The target is transcription elongation factor Spt4.

Target sequence: MAAKKPSACGECHLVLADGVDQCPRHPSSRVSSDWNGYVIIMQPNRSEIAKRLQVELPGKYALKVNIN

Starting minibinder sequence: GEPVTEDDVTDIVIVYDEDEGIYFISIYAEVDGKYIRADGTIDNPDATETFTANENNFFPTATITFTANEFDVDIDVEEEDN

A model of the two together, with the target as the first chain:
Amino acid sequence: MAAKKPSACGECHLVLADGVDQCPRHPSSRVSSDWNGYVIIMQPNRSEIAKRLQVELPGKYALKVNIN
Amino acid sequence: GEPVTEDDVTDIVIVYDEDEGIYFISIYAEVDGKYIRADGTIDNPDATETFTANENNFFPTATITFTANEFDVDIDVEEEDN
Repeated sequence: MAAKKPSACGECHLVLADGVDQCPRHPSSRVSSDWNGYVIIMQPNRSEIAKRLQVELPGKYALKVNIN
Repeated sequence: GEPVTEDDVTDIVIVYDEDEGIYFISIYAEVDGKYIRADGTIDNPDATETFTANENNFFPTATITFTANEFDVDIDVEEEDN
């Protein structure tokens, strides 16, 4: 449907806040609103998914981000 | 071991299936070094769904609330015997 989708960082996959188009952790990395699926990581130190994404902070992360 | 609680939840995965028009939701927890999962689906993003783990998933109950264009997740462990 027509709801605007936030962008996600192509490097760390962080889902950005509404209207944000630059990753605060990787300002030079490309972002994309073309992503599929996301994970809410509540406890990164205990999360196998956080380990695979190489992130250490809680947050919403896109599972697949398409940069093109 | 002890029952799974909200504090044991590590991750919640949400994937939308456009072909089926549903959301697949997986709730992950770590208990005693074991990474376990409870799965469910939601066919309306504005609906509230309750997920109840069984012995195969080791997750007692989780409630996921979807609110217009937002995905809010509240883990509510109902341990009382009713």

Every structure and binding effect described here is computed, not measured.

## Variant 1

In which direction do the binder mutations Ile14Leu and Phe71Leu shift affinity for Spt4?

Result: Neither; predicted affinity is about unchanged, so the starting sequence remains the working design. On the binder's first strand, Leu14 keeps isoleucine's backbone hydrogen bond and packing with target Tyr38, although the pose shifts. Binder loop position 71 has no consistent contact before or after.

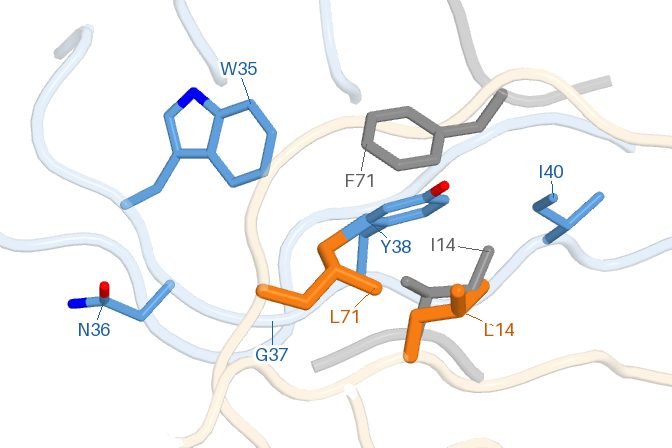
Ile14Leu and Phe71Leu near target Trp35, Tyr38 and Ile40, with old side chains gray, new ones orange and target residues blue. Each close-up shows one of several predicted models, with close polar atoms joined by dashes; the text counts only contacts that most of the models share.

## Variant 2

Do Asp7Asn and Tyr35Glu damage binding?

Result: They don't; modelled binding is stable, and neither is kept. Binder loop residue 7 still hydrogen-bonds to target Gln43 but no longer to Arg46, and binder residue 35 leaves target Glu48. New contacts may compensate: binder Phe71 with target Pro6 and Lys60, and binder Val73 with target Ile40.

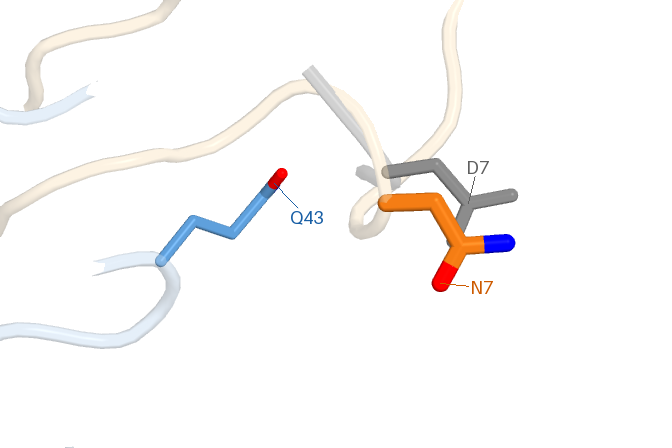
Asp7Asn beside target Gln43.

## Variant 3

What happens to binding when the binder carries Asn69Gln and Val73Asn?

Result: Binding is predicted to stay level, and the working design stands. The pose moves, but neither position holds a lasting contact in either form, which may explain the tolerance.

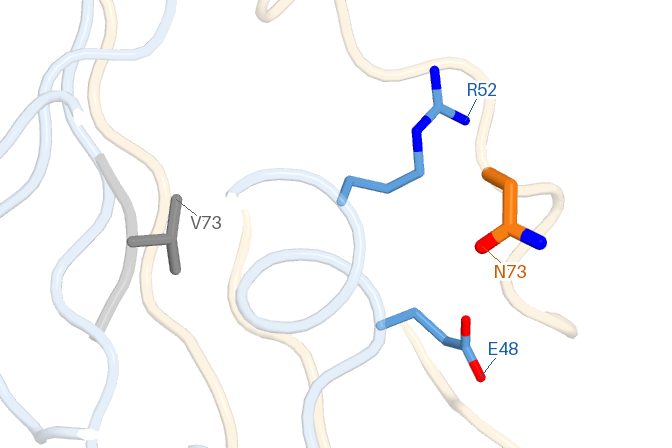
Val73Asn with target Glu48 and Arg52, the old binder overlaid on the new pose.

## Variant 4

If Val9Gln and Ile12Lys are the only differences from the working design, does binding remain the same?

Result: No, predicted binding falls sharply, and the pair is dropped. Binder Val9 and Ile12 both rest against target Met42, and the Ile12 backbone pairs with target Ile40. The variant cannot be placed reliably, but polar or charged side chains plausibly suit this hydrophobic patch poorly.

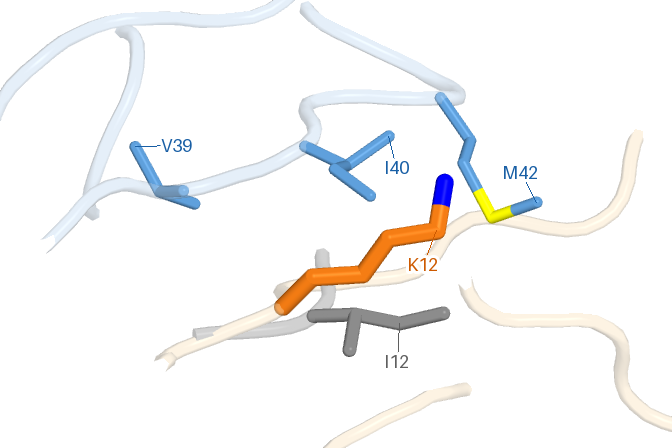
Ile12Lys overlaid on the earlier pose, with target Val39, Ile40 and Met42.

## Variant 5

Which way do Asp11Ala and Phe71Leu move affinity?

Result: Downward; affinity is expected to drop, so neither is adopted. Binder Asp11 hydrogen-bonds to target Ser47 and lies against Ile49, whereas the variant has no dependable pose. Since Phe71Leu is tolerated in Variant 1, losing the aspartate side chain is the likelier cause.

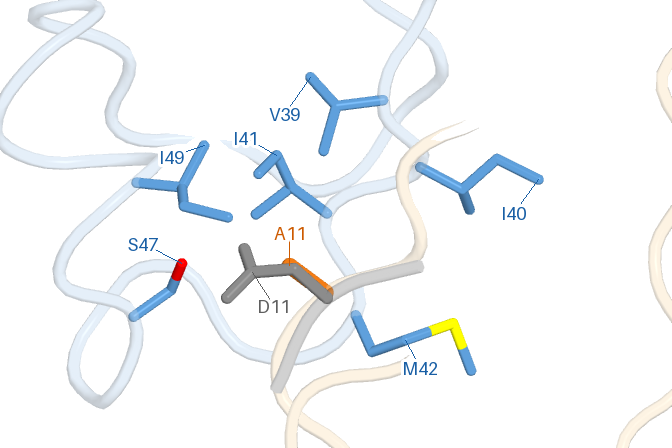
Asp11Ala with target residues including Ser47 and Ile49.

## Variant 6

Is binding harmed by Ile14Leu with Ile75Trp?

Result: It isn't; computed binding holds steady, and the working design is unchanged. Binder Leu14 again preserves the contacts with target Tyr38. On the binder's sixth strand, the larger Trp75 reaches target Met42, which isoleucine does not, but brings no evident gain.

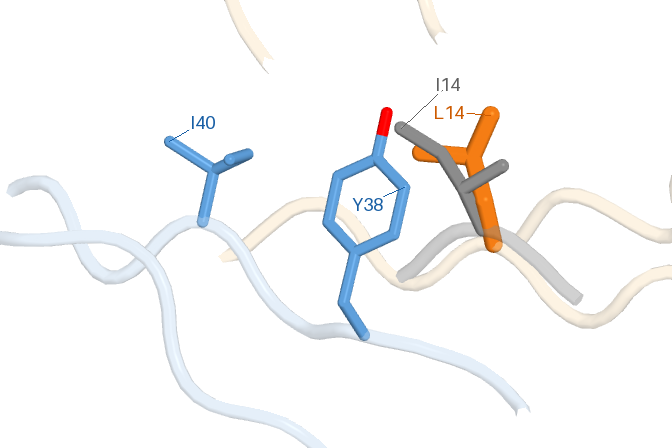
Ile14Leu beside target Tyr38 and Ile40.

## Variant 7

How does binding respond to Asn69Ile and Ile75Glu?

Result: Predicted binding stays level, and neither is carried forward. Binder residue 69 remains unengaged, while Glu75 only grazes target Arg52. The pose shifts and binder Val9 slips off target Met42; the contacts don't explain why this costs so little.

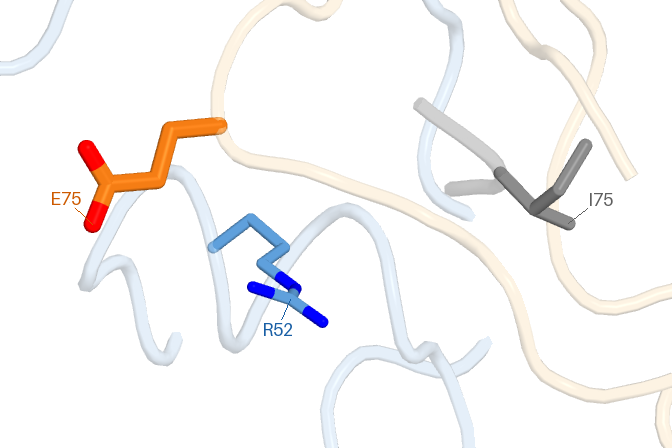
Ile75Glu with target Arg52, the old binder overlaid on the new pose.

## Variant 8

With only Glu30Ile and Tyr35Phe changed, does binding remain the same?

Result: Yes, it is predicted to be much the same, so the working design stays. On the binder's second strand, residue 30 trades a salt bridge and hydrogen bond with target Arg46 for packing against it. The pose shifts, and binder residue 35 loses target Glu48. The salt bridge appears replaceable, perhaps because arginine also offers a hydrocarbon stretch to lean on.

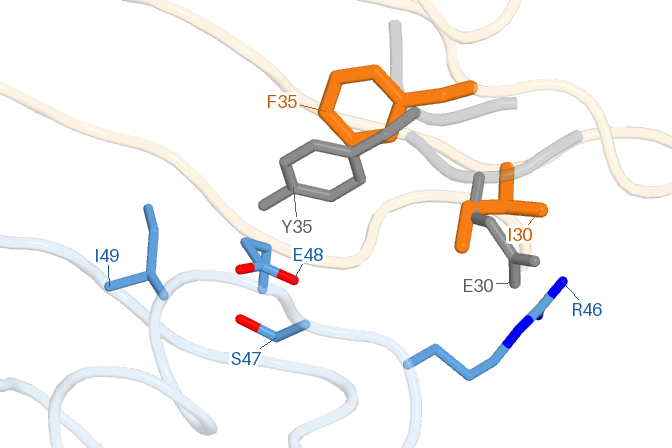
Glu30Ile and Tyr35Phe with target Arg46 through Ile49.

## Variant 9

In which direction do Val9Asn and Val15Tyr shift affinity?

Result: Steeply downward in the prediction, and both are discarded. Binder Val9 sits against target Met42, while binder Val15 skims target Gly37 and Leu63. The variant yields no trustworthy arrangement; polarity at 9, bulk at 15 or both could be responsible.

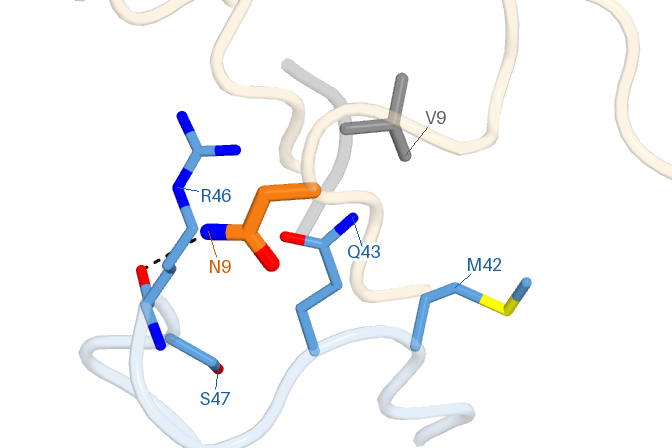
Val9Asn with target Met42, Gln43, Arg46 and Ser47.

## Variant 10

Do Ile14Met and Phe71Val weaken binding?

Result: They don't; modelled binding is stable, and the working design is retained. Binder Met14 keeps the backbone bond and packing with target Tyr38, which binder Val71 now brushes. Position 14 seems to accept several hydrophobic shapes.

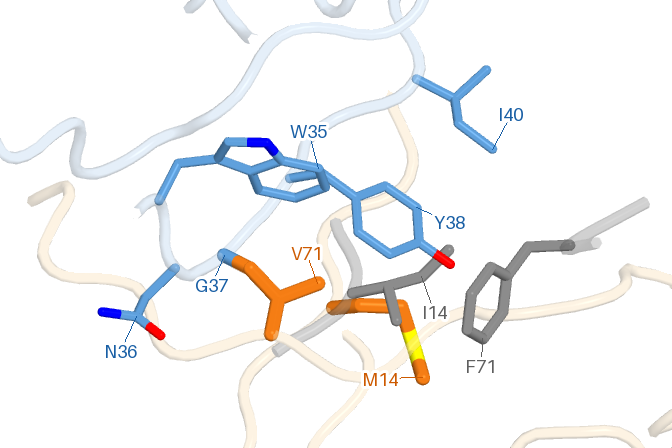
Ile14Met and Phe71Val near target Trp35, Tyr38 and Ile40.

## Variant 11

What happens to binding with Glu55Asp and Glu70Asp?

Result: It is expected to stay level, and neither is kept. Both mutations shorten a side chain while preserving its charge. Neither binder position has a regular contact beforehand, and Asp70 gains only a marginal one with target Lys60.

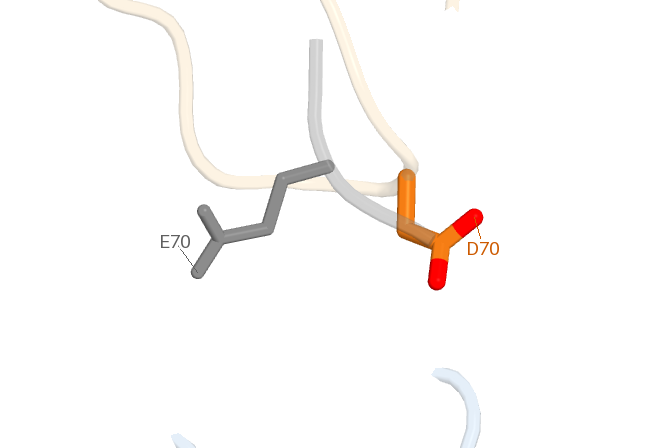
Glu70Asp, with the old binder overlaid on the new pose.

## Variant 12

If Thr10Trp and Ile12Phe are the only changes, does binding remain the same?

Result: No, computed binding decreases greatly, and the pair is set aside. Binder Thr10 pairs backbone to backbone with target Met42 and Gln43 and nestles against Arg46 and Ser47; binder Ile12 pairs with target Ile40. No reliable pose emerges for the variant, possibly because large rings keep the backbones apart.

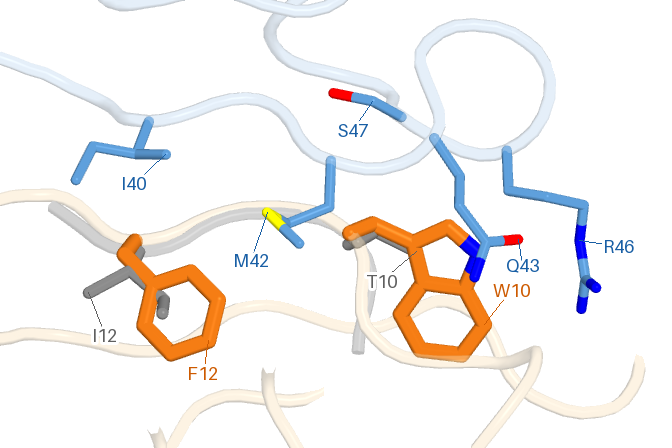
Thr10Trp and Ile12Phe with target Ile40, Met42, Gln43, Arg46 and Ser47.

## Variant 13

Which way do Ile25Val and Tyr35Arg move affinity?

Result: Neither way; predicted affinity is similar, and the working design stands. Binder residue 25 stays out of contact, and Ile12 loses its packing with target Met42. Despite its complementary charge, binder Arg35 scarcely reaches target Glu48, where tyrosine packs.

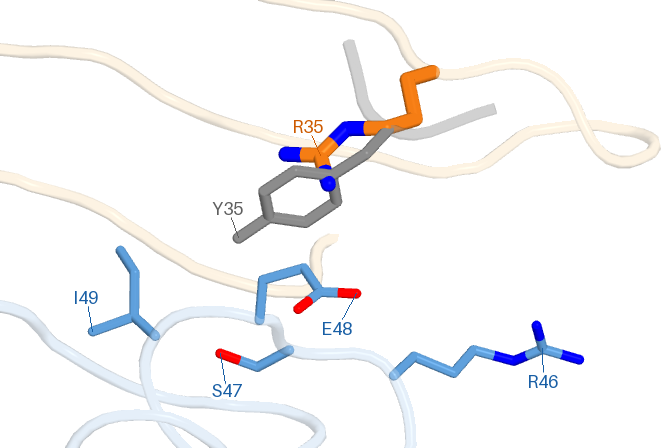
Tyr35Arg with target Arg46 through Ile49.

## Variant 14

Do Val9Ile and Pro60Leu damage binding?

Result: They don't; predicted binding improves greatly, and this becomes the working design. Binder Ile9 keeps valine's packing on target Met42 and backbone hydrogen bond to Gln43. Binder residue 60, in the fifth strand, has no persistent contact in either form. Elsewhere, binder Phe71 settles against target Lys5, Pro6 and Trp35, while binder Tyr35 leaves target Glu48.

Isoleucine may cover the methionine more fully, and replacing proline, which lacks a backbone NH, may steady the binder's sheet. Neither mutation is tested alone, so the credit cannot be divided.

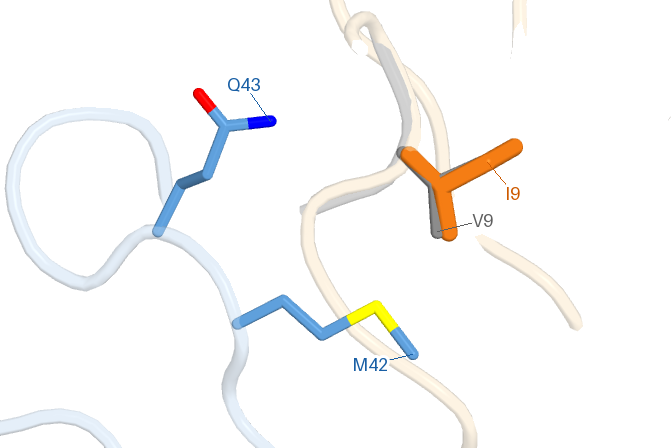
Val9Ile beside target Met42 and Gln43.

## Variant 15

What happens to binding when the working design carries Ile14Val and Glu30Tyr?

Result: Modelled binding improves, and both join the working design. Binder Val14 retains the contacts with target Tyr38, while binder Tyr30 packs against target Arg46 in place of glutamate's salt bridge and hydrogen bond. An aromatic ring can suit arginine's flat charged group, though either mutation could supply the gain.

Binder Tyr35 also gains a hydrogen bond to the backbone of target Arg46, and binder Glu70 a backbone hydrogen bond with target Tyr38. Binder Thr10 moves its packing from target Arg46 to Gln43, and binder Phe71 comes off target Tyr38.

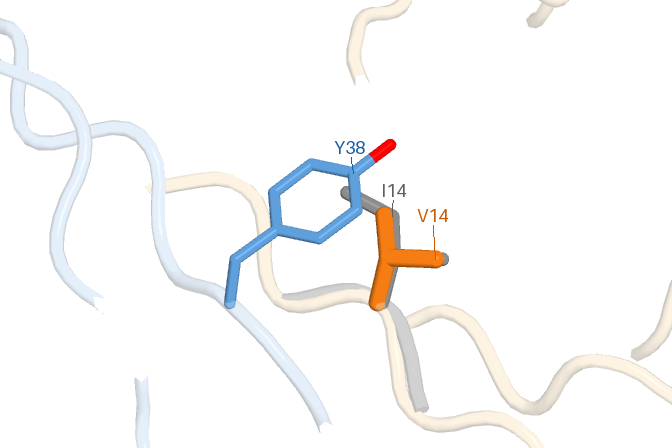
Ile14Val beside target Tyr38.

## Variant 16

If Tyr30Asp and Asn69Ile are the only differences from the working design, does binding remain the same?

Result: No, it is predicted to decrease sharply, and neither is kept. Binder Asp30 still packs against target Arg46 and adds a salt bridge and hydrogen bond, but binder Tyr35 loses its bond to that residue. Binder residue 69 loses a faint contact with target Ala3, and binder Ile12 comes off target Met42. These losses may outweigh the gains, which include binder Phe71 meeting target Tyr38 and Ile40.

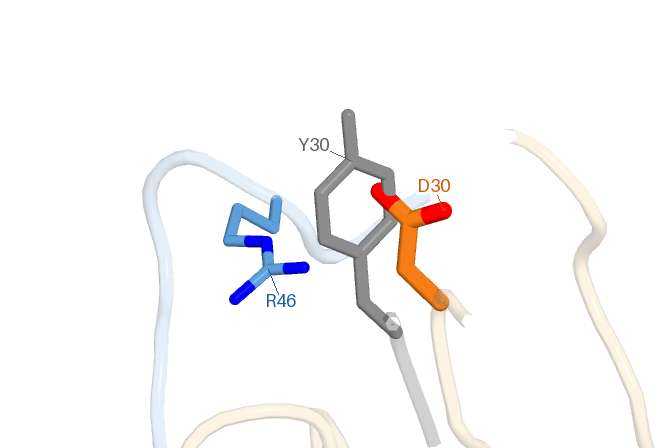
Tyr30Asp beside target Arg46.

## Variant 17

In which direction do Tyr30Asp and Phe66Met shift affinity?

Result: Downward; computed affinity drops, and the working design stays. Binder Asp30 again forms a salt bridge with target Arg46, while binder residue 66 loses a light touch on target Tyr38. Two declines sharing Tyr30Asp suggest that tyrosine serves better here, perhaps because pairing charges means stripping water from them, although each variant carries a second mutation.

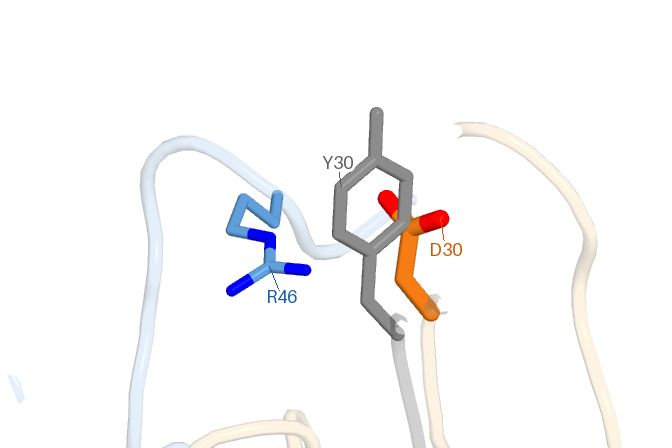
Tyr30Asp with target Arg46.

## Variant 18

Is binding harmed by Tyr16Leu with Phe71Asp?

Result: It is; predicted binding suffers badly, and both are rejected. Binder Tyr16 only grazes target Asn36, whereas binder Phe71 lies against target Lys5, Pro6 and Trp35 and makes a backbone hydrogen bond with Lys60. The variant has no credible pose. Swapping that ring for a small charged group is the likelier cause, though Tyr16Leu may contribute.

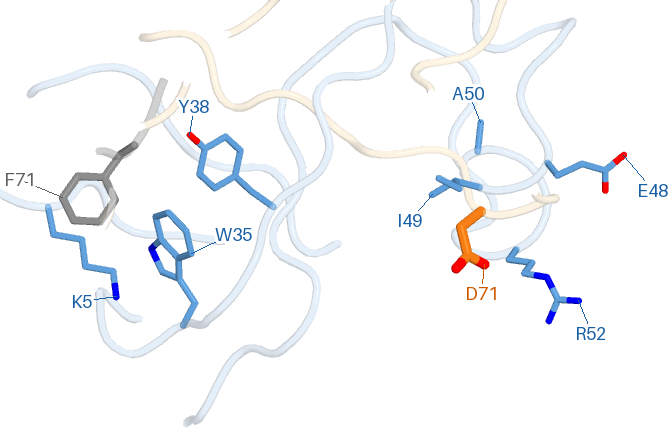
Phe71Asp overlaid on the earlier pose, with target residues including Lys5, Trp35 and Tyr38.

## What Spt4 wants from a binder

The best design is Variant 15, carrying Val9Ile, Ile14Val, Glu30Tyr and Pro60Leu. It is predicted to bind far better than the start, with a confidently modelled interface.

Final sequence: GEPVTEDDITDIVVVYDEDEGIYFISIYAYVDGKYIRADGTIDNPDATETFTANENNFFLTATITFTANEFDVDIDVEEEDN

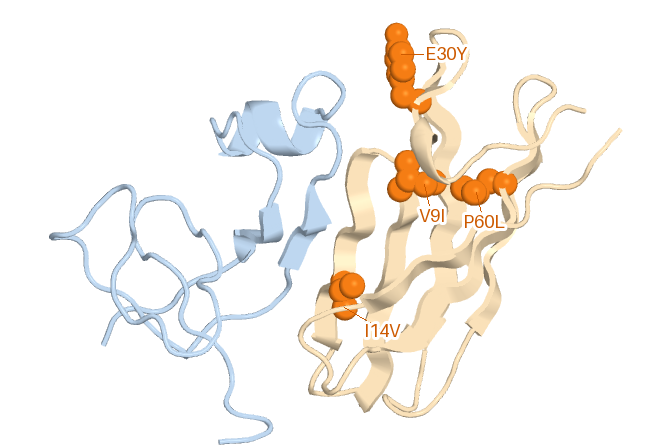
The final complex, with the target pale blue, the binder pale orange and side chains that differ from the start as orange spheres.

The predictions favor a binder strand whose residues 10, 12 and 14 pair with the target backbone from Tyr38 to Gln43. They favor branched hydrophobic side chains at binder positions 9 and 12 against target Met42, a compact threonine at 10, and aspartate at 11 to bond with target Ser47. Binder position 14 accepts valine, isoleucine, leucine or methionine against target Tyr38.

Around that strand, the favored design places binder Tyr30 and Tyr35 against target Arg46, binder Phe71 against target Lys5, Pro6 and Trp35, and binder Asp72 in a salt bridge with target Lys60. It also has leucine rather than proline at binder position 60.

Because mutations come in pairs, the cautions are inferences. The predictions argue against polar residues at binder position 9, lysine at 12, bulky rings at 10, 12 or 15, alanine at 11, and aspartate at 30 or 71.